The target is a serine kinase.

Target sequence: MEKIQCPGSVVSGLIELITVGLTNDKIQDAAAVLSAVRVLRPDLKALDTFDAWISIKRGNYVEGARLLRELEGDAGSKPLCKALYACCLFAMGDQSWHGIADGLIEEDADADAVALVKALSGRKTPTAAPAEAPAESSAPMEVPNSQYLRA

Starting minibinder: MSEEEEEFEKEFEEFKKEAKRIIKKYGYDSFKKFHRIILDAIKGSSFGEELLNILVEHLEEYPIDEEDKKKLRKAAKKLKEALKKRLKKKKQ

Modelled complex:
């Protein structure tokens, strides 16, 4: 009789729900599921990726980067972790995200990680808060040739 | 309390009672903390149906008599129906 043993399909299903929750802005729901997975797999360090993702969703990119850096240095090749770290670097204006993004796209081992970093290429550097982005979509002034108008 | 919420509370408690009975009967006490956290999430989150399916799947992967599996599935079906009514009402 096993104490906290659980089939891998159950753990994988729960992890998928965490991901769905975070991508759909259901942060508290995702955190509740994460708590359950930590009971099943208390030594799974990869779960810290979700704490970092939560920090990112709250706009705390420095904390997200800190958590992911500790994982990335030890874990090796976790594409989602690298993609989230690239997101943090992008938000903080650190150009080293380009190297991470290019590596993920070239390797193409994780479609979700690749999609994350490709989305960064089409975006302006955020000023901090995702809630403010829609207000800037209609540029207040169209000054010709003032910024990036040349090919 | 609305009729949908009252039905949900009734079916939730009946499912919880059945899950606890099975855990105790078969000596699966190590599952208690995981099940409690998932049950709380079923009550409070938008993932209620998915989490319920996962909880039933978890228990059914371990040795349980077919009669007990049938009772668990029956209680889960009633709770799932109550969850659907509750969610539909909130969207209105």

All structures and binding effects described here were computed, not measured.

## Variant 1: E11Y

E11, in the binder's first helix, had no consistent contact with the target. With E11Y adopted, the binder was predicted to bind more loosely than its parent, the starting design. The complex could no longer be modelled reliably, and the contacts did not explain why.

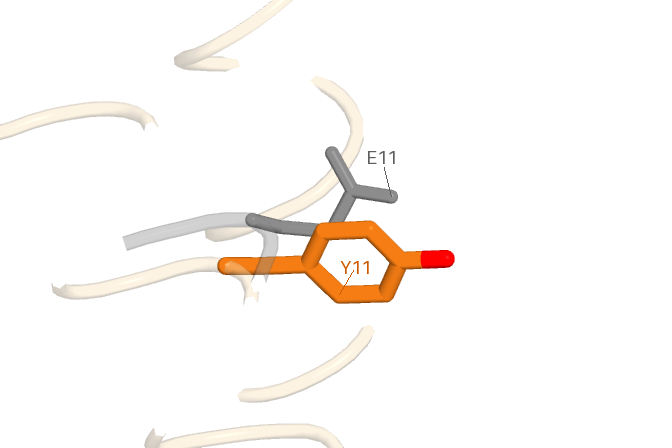
E11Y, with no target residue near enough to draw; in close-ups the old side chain is gray, the new one orange and target residues blue. These views use one predicted model apiece and draw its polar contacts as dashes; a bond that most other predictions lack is treated as absent in the text.

## Variant 2: A41E+I54V

Binder A41, in helix 2, grazed target A32, while I54, in helix 3, lay against target L14. The variant was likely a poorer binder than the parent.

E41 rested on A32, V54 still reached L14, and binder H58 gained a hydrogen bond to the backbone of target Q5. However, binder S45, F47 and L51 lost touch with target D29, V20 and L17, respectively. That end of the interface may have loosened, though neither swap could be singled out.

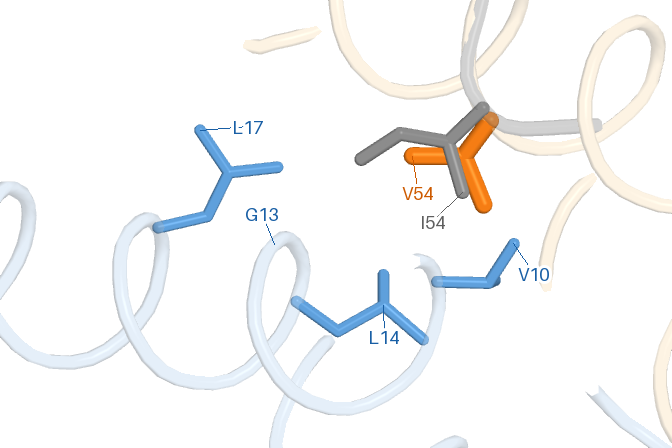
I54V beside target V10, G13, L14 and L17.

## Variant 3: A41S+I54S

The same binder positions, facing target A32 and L14, both became serine. Predicted affinity was essentially unaltered, and the parent was kept.

S41 still brushed A32 and S54 still met L14, although binder S45 parted from target D29. Position 54 apparently did not require a large hydrophobic side chain, at least alongside S41.

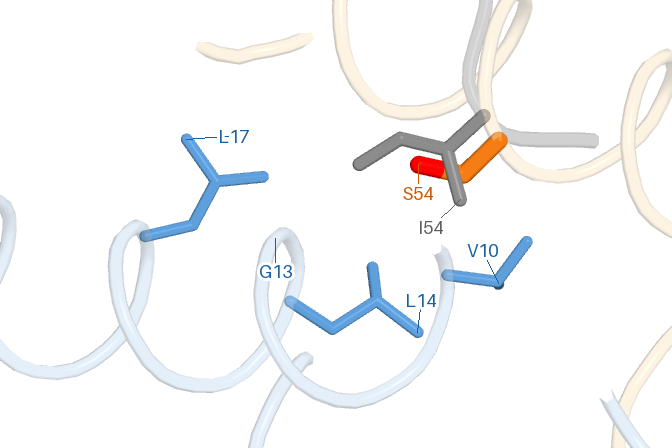
I54S with target V10, G13, L14 and L17.

## Variant 4: A41D

This time the binder's A41, at the edge of target A32, was changed alone. According to the model, A41D greatly decreased binding, and no dependable arrangement of the complex emerged.

Aspartate holds a negative charge close to the backbone and favors helices less than alanine does. A charge beside the target's nonpolar A32, V33 and A36 may have been costly, which would fit the results with glutamate and neutral serine.

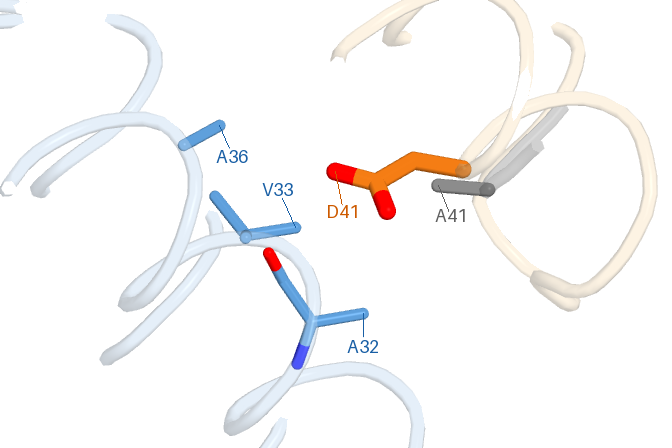
A41D near target A32, V33 and A36.

## Variant 5: I54S+Y62E

Binder I54 contacted target L14. Y62, in the loop after helix 3, leaned on target Q5 and hydrogen-bonded to the backbone of Q5 and C6. With both swaps, the binder was expected to bind far more loosely.

Its placement became uncertain. Since I54S had been tolerated in another pairing, suspicion fell on replacing the aromatic ring with a charge, but Y62E was not tested alone.

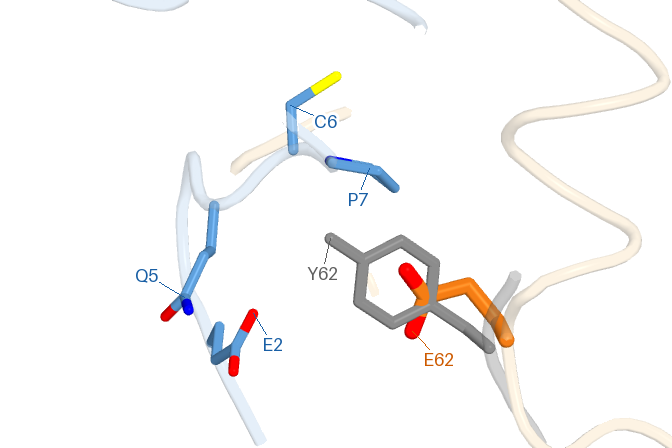
Y62E laid onto the parent's pose, with target E2, Q5, C6 and P7.

## Variant 6: I54Q

Here the binder's I54, which lay on target L14, was the only residue changed. The result was likely a poorer binder than the parent, and it had no trustworthy docked structure.

Polarity alone was an inadequate explanation, given the tolerated serine variant. Glutamine is longer and may have pushed its amide among the target's nonpolar side chains, where hydrogen-bond partners are scarce.

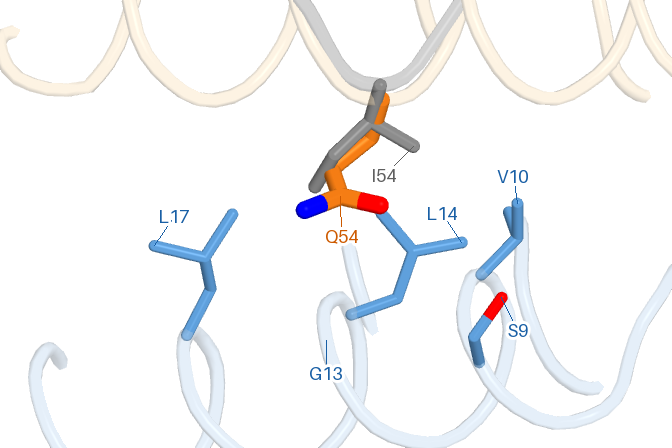
I54Q among target S9, V10, G13, L14 and L17.

## Variant 7: L51Y

L51, in the binder's third helix, made a hydrophobic contact with target L17. Predicted affinity for L51Y was severely compromised.

The model found no convincing way to seat the binder. Tyrosine's rigid ring and polar hydroxyl probably suited this nonpolar space poorly.

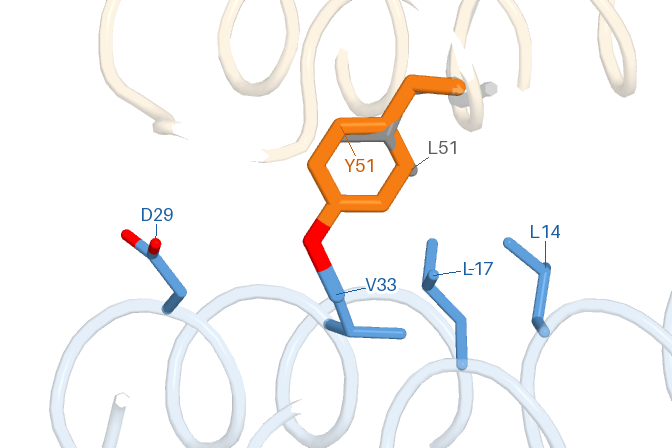
L51Y with target L14, L17, D29 and V33.

## Variant 8: L51K

The same binder leucine, next to target L17, became lysine. According to the model, this sharply decreased binding and again left the complex poorly defined.

Lysine is flexible, but burying its charge is expensive. Together, the two swaps suggested that position 51 needed a wholly nonpolar side chain of moderate size.

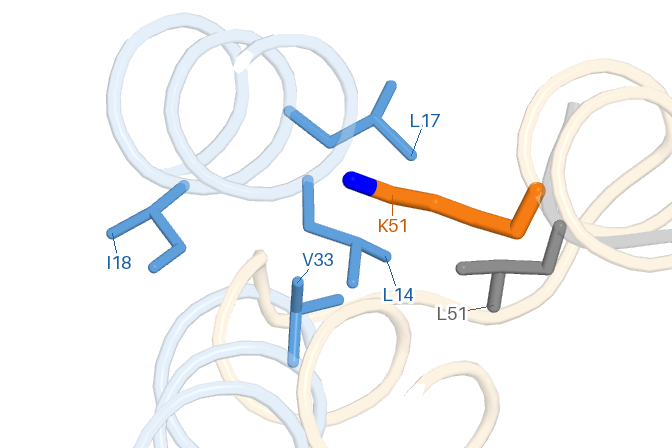
L51K laid onto the parent's pose, with target L14, L17, I18 and V33.

## Variant 9: G44N

G44, at the end of the binder's second helix, made only glancing contact with target D29. Once G44N was adopted, the binder was predicted to bind more tightly, and this variant became the parent.

N44 itself still only skimmed D29, but binder F47 and L51 both gained contact with target V33. Asparagine is less flexible than glycine and often suits helix ends, so it may have steadied the following loop and seated these hydrophobic residues better.

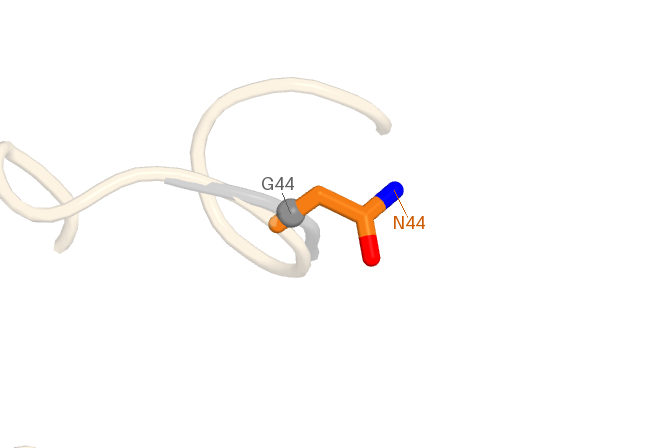
G44N, with no target residue close enough to be shown.

## Variant 10: S45V+H58M

The binder's loop residue S45 touched target D29, and H58, in helix 3, touched target C6. The variant was likely a poorer binder than the G44N parent.

V45 kept the D29 contact, M58 reached target V10 as well as C6, and binder I54 picked up target L17. Meanwhile, binder F47 withdrew from target V20 and G21. That loss may have outweighed the gains, although the two swaps could not be separated.

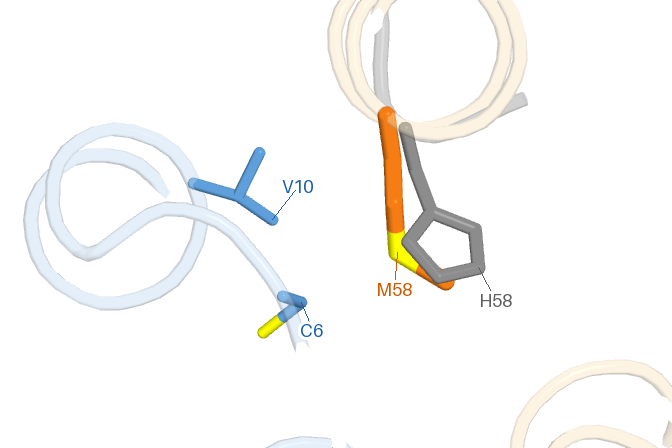
H58M beside target C6 and V10.

## Variant 11: E11Y

The helix 1 swap returned on the G44N parent, where binder E11 still had no lasting target contact. Predicted affinity was again compromised.

Y11 did not engage the target either, so the contacts offered no explanation. An indirect effect on the binder's own helices was possible.

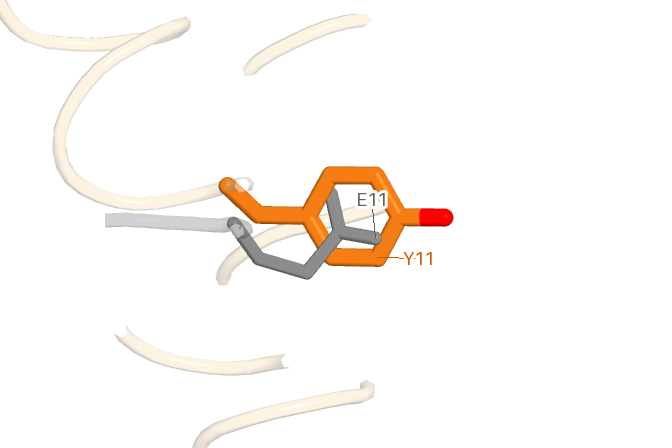
E11Y in the G44N background, with no target residue within drawing range.

## Variant 12: S30D+F47L

Binder S30, in the loop before helix 2, brushed target I4. F47, in the loop before helix 3, spread across target L17, V20, G21, D29 and V33. According to the model, the pair greatly decreased binding.

No reliable complex was obtained. Leucine is hydrophobic but lacks phenylalanine's broad, flat face, and may have left this patch underfilled. The new charge at position 30 could also have contributed.

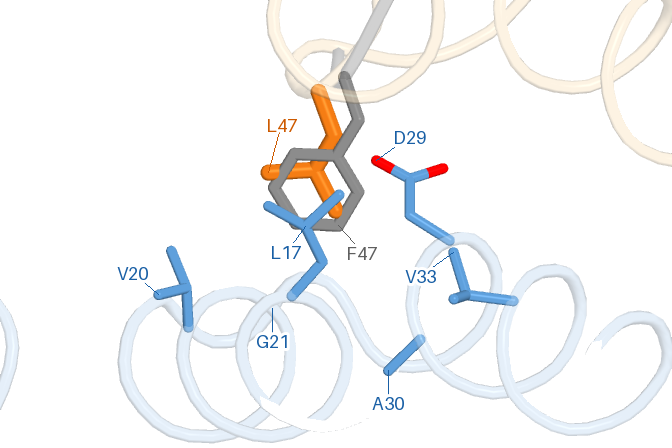
F47L with target L17, V20, G21, D29, A30 and V33.

## Variant 13: S30H+I54M

In the parent, binder S30 grazed target I4, and I54 covered target G13 and L14. With both swaps, the binder was expected to bind much as before, so the parent stayed.

H30 remained marginal, M54 extended to target L17, and binder H58 hydrogen-bonded to the backbone of target Q5. Flexible, nonpolar methionine seemed to fit, but the added contacts brought no clear predicted benefit.

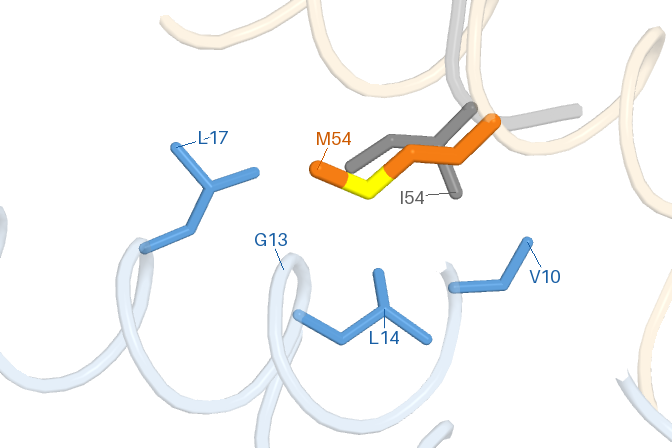
I54M against target V10, G13, L14 and L17.

## Variant 14: S46Y

The binder's loop residue S46 hydrogen-bonded to target D29 through both its backbone and its side chain. S46Y was likely a far poorer binder than the parent.

Y46 kept the backbone bond and lay against target K26, but the side-chain bond vanished. Binder S45 lost D29 and F47 lost target V33, although I54 gained target L17. Serine's short reach probably placed its hydroxyl well for the carboxylate, a geometry that tyrosine could not reproduce.

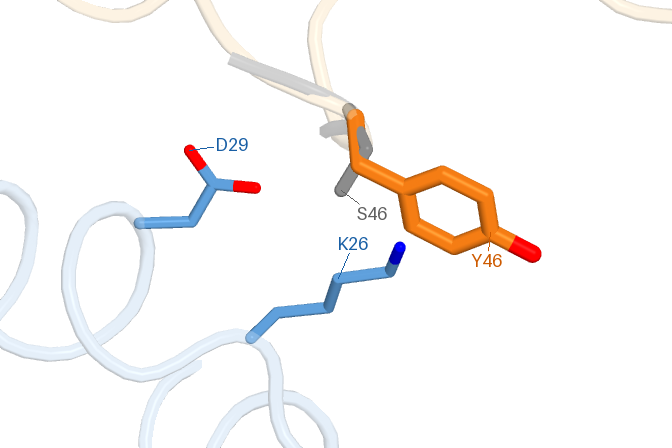
S46Y next to target K26 and D29.

## Variant 15: F47V+Y62T

Binder F47 covered the patch around target L17, V20 and G21, while Y62 rested on target Q5 and bonded to its backbone. Predicted affinity for the variant was heavily compromised.

The binder's position could not be resolved with confidence. Small, branched residues had replaced aromatic rings at both ends of the interface, plausibly removing too much contact surface. Either swap, or both, could have been responsible.

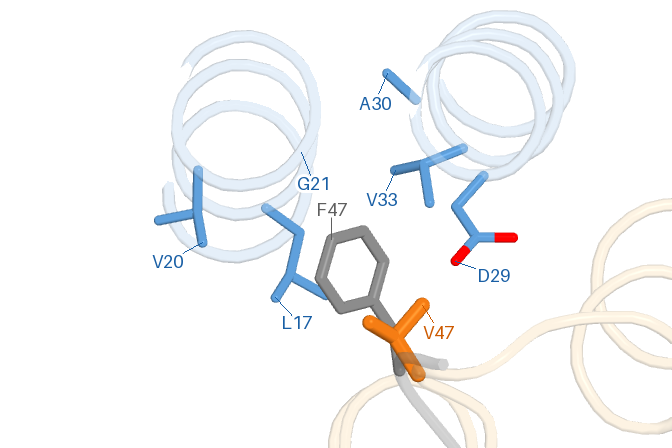
F47V facing target L17, V20, G21, D29, A30 and V33.

## Variant 16: Y28D+I64L

Y28 and I64 lay in binder loops, and neither touched the target consistently. According to the model, the pair increased binding, and it joined G44N in the new parent.

D28 just reached target K3, while L64 stayed clear of the target. Binder F31 gained target C6 and L40, and I54 gained target V10. F47 gave up target V33, and Y62 lost its bond to the target's Q5 backbone. Attraction between D28 and K3 may have helped, as may a subtle repositioning of F31, but neither swap could be credited alone.

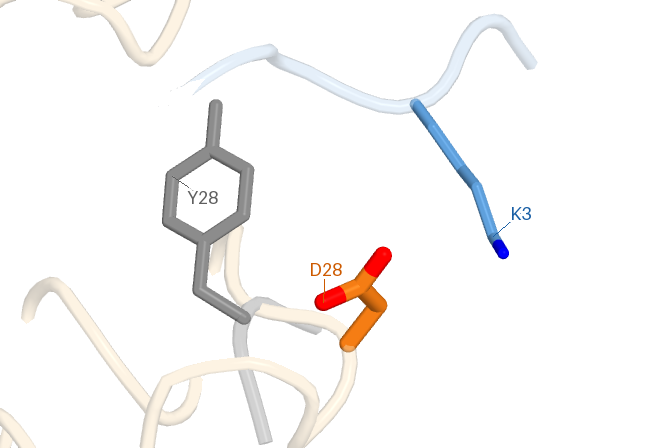
Y28D near target K3.

## Variant 17: K33M+E57M

Binder K33, in helix 2, lay against target V39. E57, in helix 3, touched target V10 and hydrogen-bonded to target S9. With both methionines, the binder was predicted to bind about as before, and the parent was retained.

M33 and M57 preserved the V39 and V10 contacts, while the S9 bond disappeared. The nonpolar stems of lysine and glutamate may therefore have been doing much of the work.

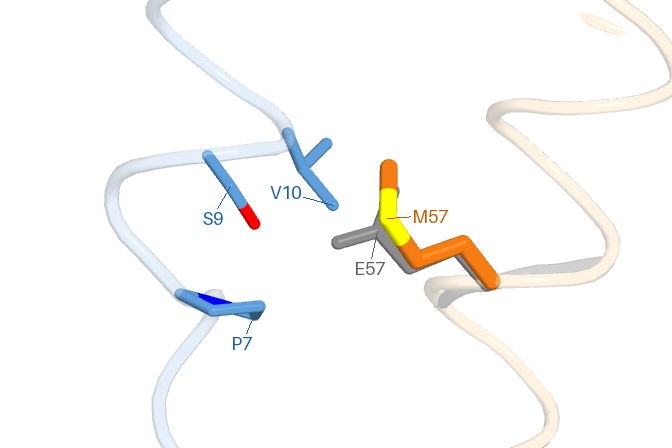
E57M with target P7, S9 and V10.

## Variant 18: F34Q+H58R

F34, in the binder's second helix, nestled among target L14, A36 and L40, and binder H58 touched target C6. The variant was likely a much poorer binder than the parent.

No credible complex remained. Putting an amide in place of a ring within a hydrophobic cluster was a plausible cause, though the long, charged arginine may also have interfered.

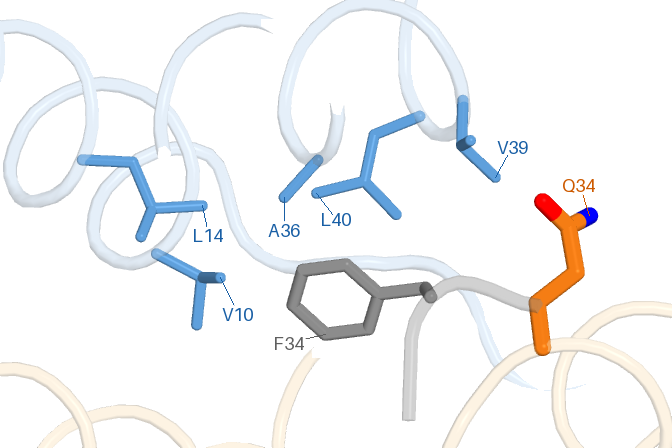
F34Q laid onto the parent's pose, with target V10, L14, A36, V39 and L40.

## The final design

The best design overall was variant 16, carrying Y28D+G44N+I64L. It was predicted to bind far better than the starting design, with a confidently modelled interface.

Final sequence: MSEEEEEFEKEFEEFKKEAKRIIKKYGDDSFKKFHRIILDAIKNSSFGEELLNILVEHLEEYPLDEEDKKKLRKAAKKLKEALKKRLKKKKQ

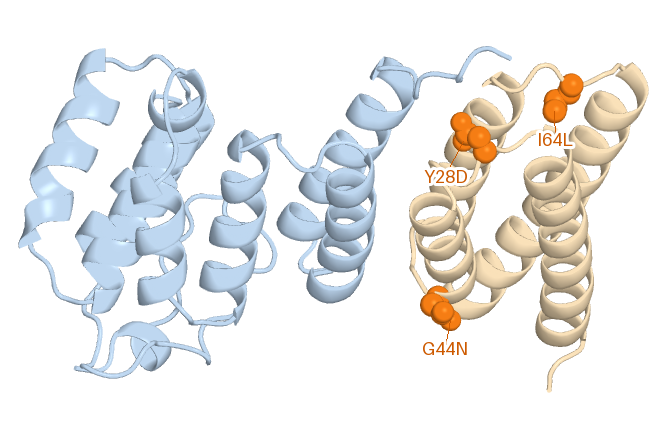
The final complex, with the target pale blue, the binder pale orange and side chains that differ from the start as orange spheres.

## What this target wants from a binder

The predictions favor hydrophobic coverage of the target's helices. Binder L51 supplies a medium-sized aliphatic side chain for target L17 and V33. F47 covers target L17, V20 and G21, and F34 covers L14, A36 and L40. Both rings appear worth keeping, although they were only replaced in paired swaps. Binder F31, I37 and I38 extend this surface but were never varied.

The clearest polar preference is serine at binder position 46, hydrogen-bonded to target D29. Asparagine is favored over glycine at 44, and D28 with L64 is favored as a pair, probably in part because these swaps adjust how other residues sit. Binder positions 33 and 57 accept methionine together, and 54 accepts serine or methionine in the pairings tried.

The predictions argue against tyrosine or lysine at binder position 51, tyrosine at 46 or 11, aspartate at 41 and glutamine at 54, and more tentatively against shrinking Y62. They favor preserving the hydrophobic center and the bonds to target D29 while refining the residues around them.